# A nanobody against ferrous iron transport protein A

The target was ferrous iron transport protein A from a Bacillota bacterium, and the binder was a 117-residue nanobody.

Target sequence: MPLPFAPIGKQLRIVKIRGEEKNNKHLAALGLVPGESILLMSEQNGAVVINVKESRLGLDRAVSMGIEVVVIA

Starting nanobody: QVQLQESGGGLVQPGGSLRLSCAASGSSLRGYAVGWYRQAPGKQRELVAAIFTSGGTDYADSVKGRFTISRDNAKNTVYLQMNSLKPEDTAVYYCTAARQSSPVEYWGQGTQVTVSS

Modelled complex:
Amino acid sequence: MPLPFAPIGKQLRIVKIRGEEKNNKHLAALGLVPGESILLMSEQNGAVVINVKESRLGLDRAVSMGIEVVVIA
Amino acid sequence: QVQLQESGGGLVQPGGSLRLSCAASGSSLRGYAVGWYRQAPGKQRELVAAIFTSGGTDYADSVKGRFTISRDNAKNTVYLQMNSLKPEDTAVYYCTAARQSSPVEYWGQGTQVTVSS
Repeated sequence: MPLPFAPIGKQLRIVKIRGEEKNNKHLAALGLVPGESILLMSEQNGAVVINVKESRLGLDRAVSMGIEVVVIA
Repeated sequence: QVQLQESGGGLVQPGGSLRLSCAASGSSLRGYAVGWYRQAPGKQRELVAAIFTSGGTDYADSVKGRFTISRDNAKNTVYLQMNSLKPEDTAVYYCTAARQSSPVEYWGQGTQVTVSS
């Protein structure tokens, strides 16, 4: 499911990141890669706040909709 | 539980239009985010359109300006208006629904869209 569709407060695993290579490299530098676990903190109209590792990160709709996740807990 | 049923698929010529419907039963789609995926033969499923509970929408670049997603809560139905159809739009189209209070994602059985001269 797209990241903004995911349940709030559940552990998620990134399964796929769609988009241009340079944008994907930017996300990877922030720790957002397939296999990484994240937590969705909030969602508003596709824009999200997530926890990745020990950091809170805001993603706009264009970025967040390109991140496919599954619920792991 | 929510059950989703797509309808409105069919055969259409290039440049034509179709309107897909995703009708829900068992529960209201109010409070659900709804997406349309498509899967062409030999390809992975791709998200083509989404409508959030807030009414905001999002589209894949390949369909922007041609496809419009809309919601009618009174009919418990989400629509995909597909204009200026191309052979590349040929796929099985699936609607999905999810809500942020649950890990469950609901899927319809799909409707075939074929764009061919």

All structures were computed rather than measured, as was each verdict on whether binding rose, fell or held. Residues are numbered sequentially along each chain, not by an antibody scheme.

The starting nanobody gathered A33 of CDR1, A50 and F52 of CDR2, and A98 of CDR3 around the target's helical residue F5. CDR2 also lay against target N45, G46, R61 and M65, while Q100 of CDR3 hydrogen-bonded to the target backbone between P4 and I8. From the framework, Y37 and Q44 formed hydrogen bonds with target E68 and K16, respectively, and L47 rested on target P2.

## A50W

Swapped into the starting design, A50W was predicted to impair binding severely. The methyl group of A50 had rested on target F5, and with tryptophan no reliable complex emerged. The indole probably needed more room than the site offered. The starting design remained the incumbent, the best so far.

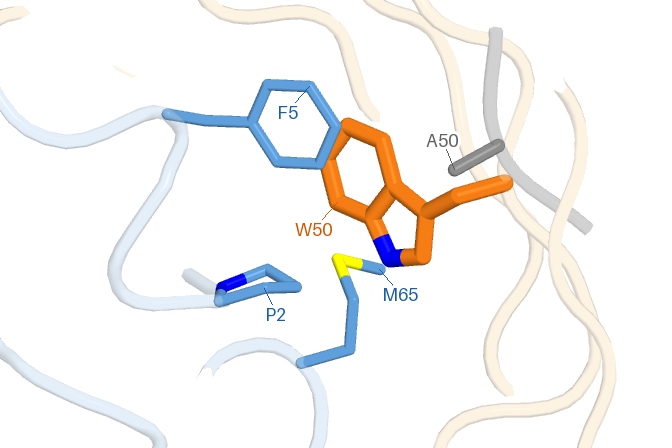
A50W beside target P2, F5 and M65, with the old side chain gray, the new one orange and target residues blue. Only one of the repeated predictions is pictured each time, with dashes for its possible hydrogen bonds; the description keeps to bonds found in a majority of the models.

## Q100L

Compared with the incumbent, the Q100L design was expected to bind far more weakly and was dropped. Glutamine had hydrogen-bonded to the backbone of target P4 and A6 while lying against I8 and E43. A leucine side chain cannot form such bonds, which may explain why the nanobody found no convincing placement.

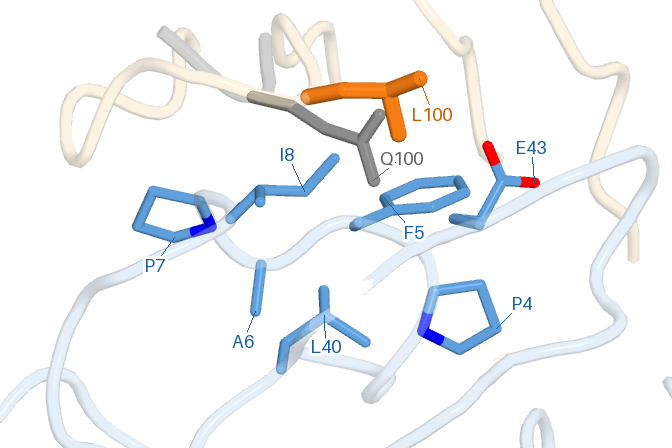
Q100L beside target P4 to I8, L40 and E43.

## V104E

When V104E was modeled, the complex was stabilized, and this design became the incumbent. Neither valine nor glutamate at this CDR3 position touched the target consistently, so the contacts did not explain the gain.

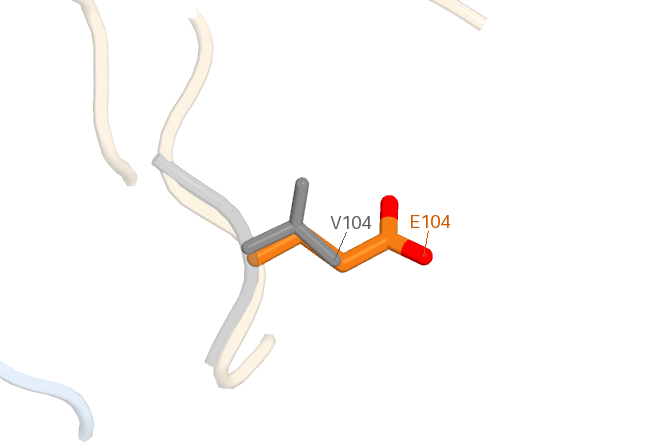
V104E, with no target residue near enough to be drawn.

## A33P and R99K

Under A33P and R99K, predicted binding was much worse, and neither was kept. A33 had leaned on target F5, which R99 of CDR3 only grazed. Proline may have distorted CDR1, but the new arrangement was uncertain and the substitutions were not tested separately.

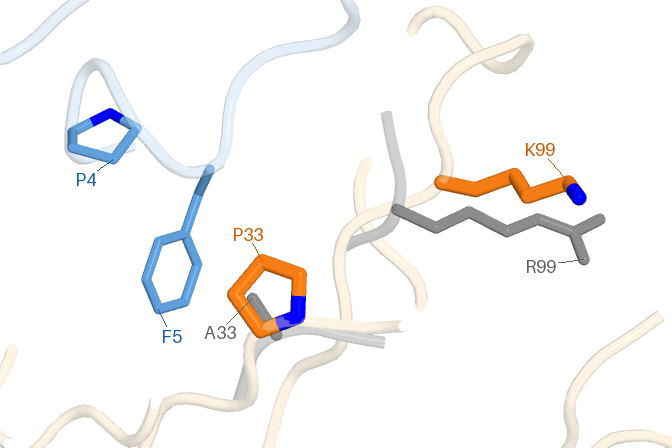
A33P and R99K near target P4 and F5.

## A50G and P103L

According to the prediction, A50G with P103L made the nanobody far worse at holding the target, so the incumbent stood. A50 had contacted target F5, and P103 of CDR3 had contacted target V71. No dependable binding geometry remained. Losing the alanine's methyl group or the proline's rigidity could each have contributed.

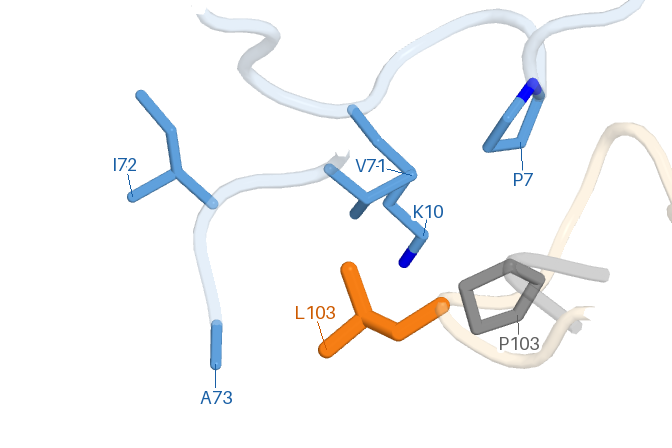
P103L near target P7, K10, V71, I72 and A73.

## F52W and T57S

Introduced into the incumbent's CDR2, F52W and T57S sharply reduced computed binding and were discarded. F52 had lain among target F5, N45, G46, R61 and M65, while T57 bonded to target R61 through its backbone. Serine retains that backbone, making tryptophan's bulk the likelier cause, although the paired change and its poorly defined complex left this unproven.

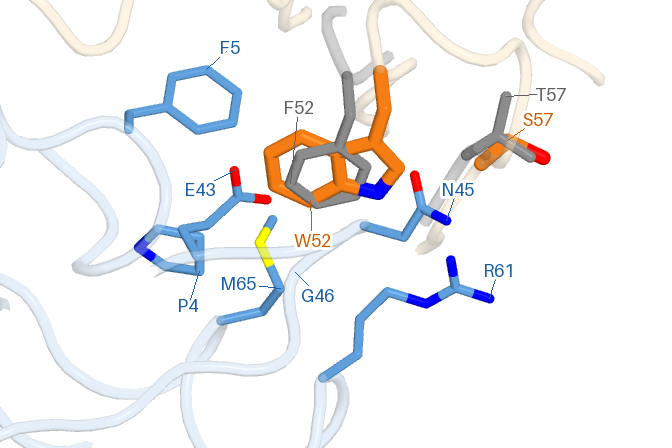
F52W and T57S near target F5, N45, G46, R61 and M65.

## F52L

Set against the incumbent, the F52L design was predicted to bind more tightly and replaced it. Leucine kept the contacts with target F5 and N45 but gave up G46, R61 and M65. Binder S54 gained packing on N45, while D58 lost its packing on R61, and the hydrogen bonds from binder Q44 to K16 and G56 to N45 disappeared. A smaller hydrophobic side chain perhaps fitted more comfortably, since the contacts alone would not have suggested an improvement.

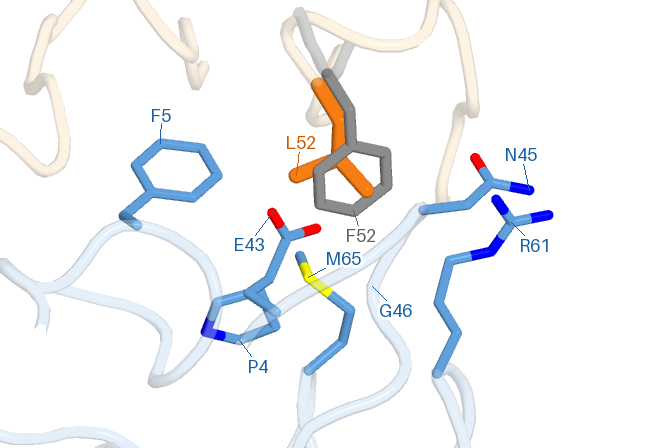
F52L near target F5, N45, G46, R61 and M65.

## V34I and L52P

When V34I and L52P were modeled together, the complex was greatly destabilized, and both were rejected. V34 of CDR1 had scarcely reached target F5, whereas L52 sat against F5 and N45. Proline may have removed that packing and strained CDR2, but no trustworthy structure resulted, and isoleucine's share was unknown.

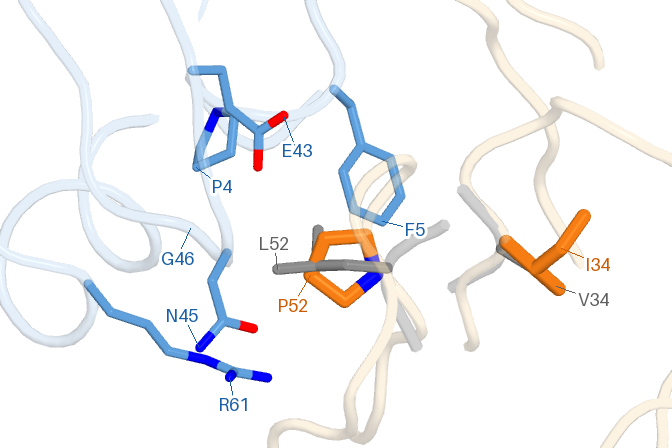
L52P and V34I near target P4, F5, N45 and R61.

## G35V

With G35V, expected binding was far poorer, so glycine stayed. This CDR1 residue had just brushed target F5, and the valine design could not be placed with confidence. A branched side chain probably intruded on space that the target's ring needed.

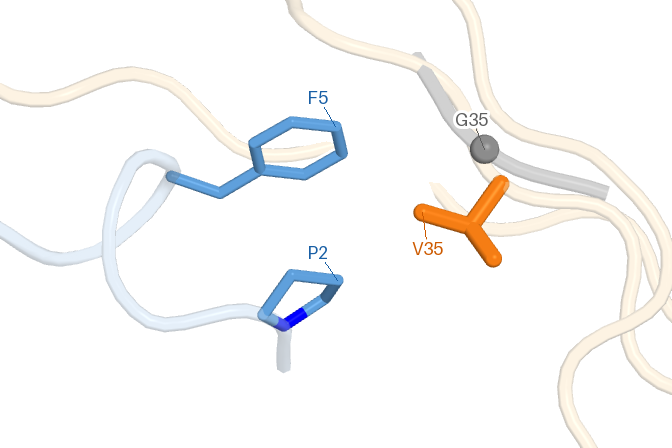
G35V beside target P2 and F5.

## G56Y and Q100N

The prediction showed G56Y with Q100N improving the nanobody's hold, and both were carried forward. In CDR2, tyrosine lay against target R61, which glycine had hardly touched. The shorter N100 preserved glutamine's contacts and restored a hydrogen bond to the backbone of target A6 that the incumbent had lacked. Binder Y37 lost its packing on target E68. Either substitution, or both, could have supplied the benefit.

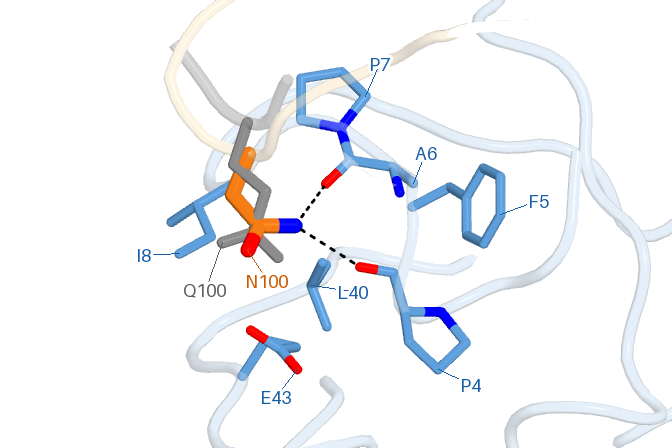
Q100N beside target P4 to I8, L40 and E43.

## Y56E

Swapped into the incumbent, Y56E left predicted binding about the same, and tyrosine was retained. Glutamate still lay against target R61, added a salt bridge to it and reached N45. Binder Y37 regained packing on target E68, but binder D58 lost a salt bridge with target R18. These gains and losses may have cancelled.

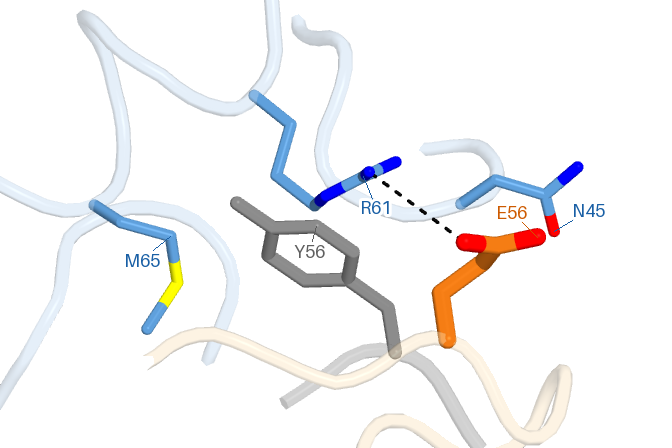
Y56E near target N45, R61 and M65.

## A33G

Relative to the incumbent, the A33G design bound more tightly in the model and took its place. Position 33 now only skimmed target F5, and binder A98 and S54 lost their packing on F5 and N45. In exchange, binder L47 reached target E68, L52 reached target G46, and Y37 switched its hydrogen bond from E68 to the backbone of target M1. Removing the methyl group may have let the nanobody settle differently.

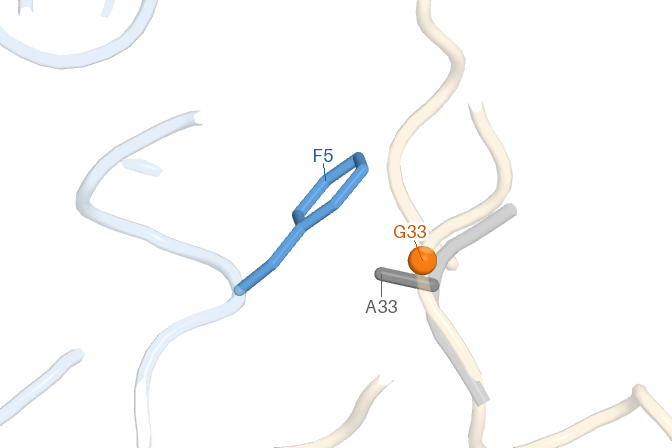
A33G beside target F5.

## L52Q

Modeling L52Q gave a less stable complex, so leucine remained. Glutamine still touched target F5 and M65 and replaced packing on G46 with a hydrogen bond to its backbone. However, binder S54 lost its bond to target N45, and P103 left target P7. A polar amide was probably a poor match for the neighboring phenylalanine and methionine.

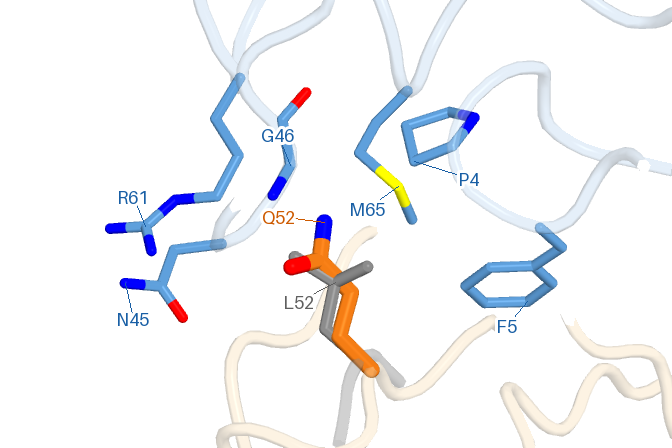
L52Q near target F5, N45, G46 and M65.

## N100R

Under N100R, computed binding was much worse, and the incumbent stood. Arginine formed a salt bridge with target E43 and lay along A6 and I8, but the hydrogen bonds to the backbone of P4, A6 and I8 all vanished. Binder L52 shifted from target G46 to R61, and P103 lost target P7. The charge pair apparently could not replace a short amide fitted to the backbone.

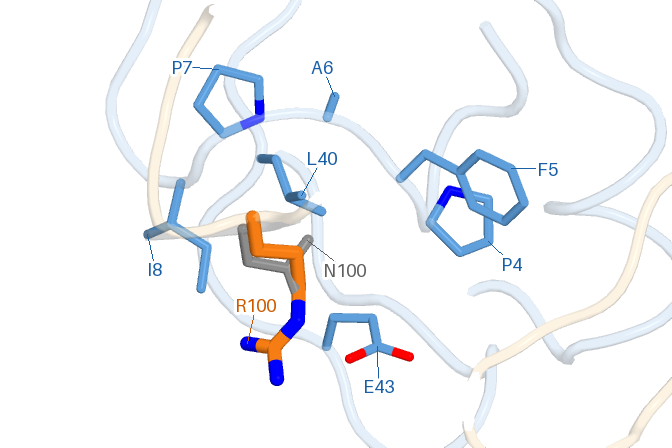
N100R beside target P4 to I8, L40 and E43.

## G33A and Y56V

According to the prediction, G33A with Y56V made the nanobody neither appreciably better nor worse at holding the target, and the pair was not adopted. Alanine again pressed on target F5, and binder Y37 returned from target M1 to E68. Valine kept contact with target R61 but traded M65 for N45. Since glycine had earlier outperformed alanine, valine may have offset a cost, or the preference at 33 may have depended on its surroundings.

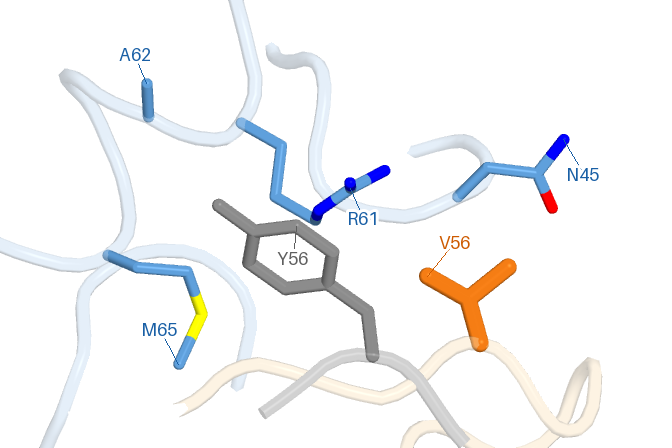
Y56V near target N45, R61, A62 and M65.

## V34W

Placed in the incumbent, V34W was predicted to impair binding and was set aside. Tryptophan, like valine, made only marginal contact with target F5, while binder P103 lost its packing on target P7. The added bulk may have disturbed the nanobody's loops indirectly, but the local contacts offered no explanation.

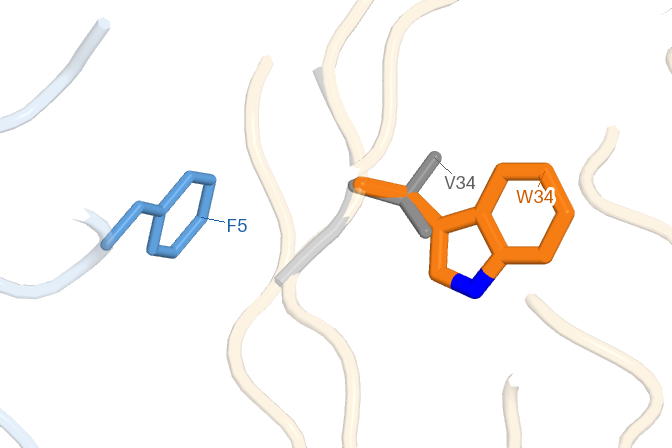
V34W near target F5.

## Y56W

The Y56W design and the incumbent were expected to bind about equally, so tyrosine stayed. Both rings lay against target R61 and M65, and the larger one found no new partner.

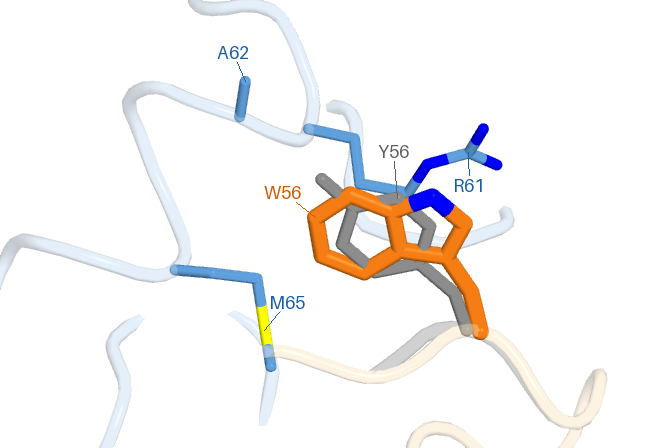
Y56W near target R61, A62 and M65.

## The final design: A33G, F52L, G56Y, Q100N and V104E

The best design was the incumbent established by A33G. It was predicted to bind far better than the starting nanobody, through a confidently modeled interface.

Final sequence: QVQLQESGGGLVQPGGSLRLSCAASGSSLRGYGVGWYRQAPGKQRELVAAILTSGYTDYADSVKGRFTISRDNAKNTVYLQMNSLKPEDTAVYYCTAARNSSPEEYWGQGTQVTVSS

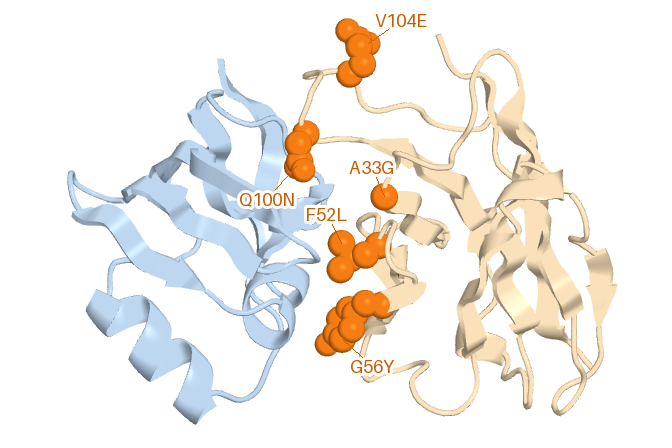
The final complex, with the target pale blue, the binder pale orange and side chains that differ from the start as orange spheres.

## What the target wants from a binder

Around target F5, the predictions favored compact, nonpolar binder residues: glycine at 33 and 35, alanine at 50 and leucine at 52. Added bulk at 34, 35 or 50 and a polar amide at 52 were disfavored, as were the paired changes that put proline at 33 or 52.

Along the target backbone from P4 to I8, they favored a hydrogen-bonding amide at binder position 100, asparagine in the best design, and strongly disfavored leucine and arginine. Binder position 56, facing target R61, was permissive, accepting tyrosine, tryptophan and glutamate about equally. Glutamate was preferred to valine at 104, despite making no steady contact. Overall, the predictions favored leaving room for target F5 and preserving the bonds to the adjoining backbone over adding larger side chains or new salt bridges.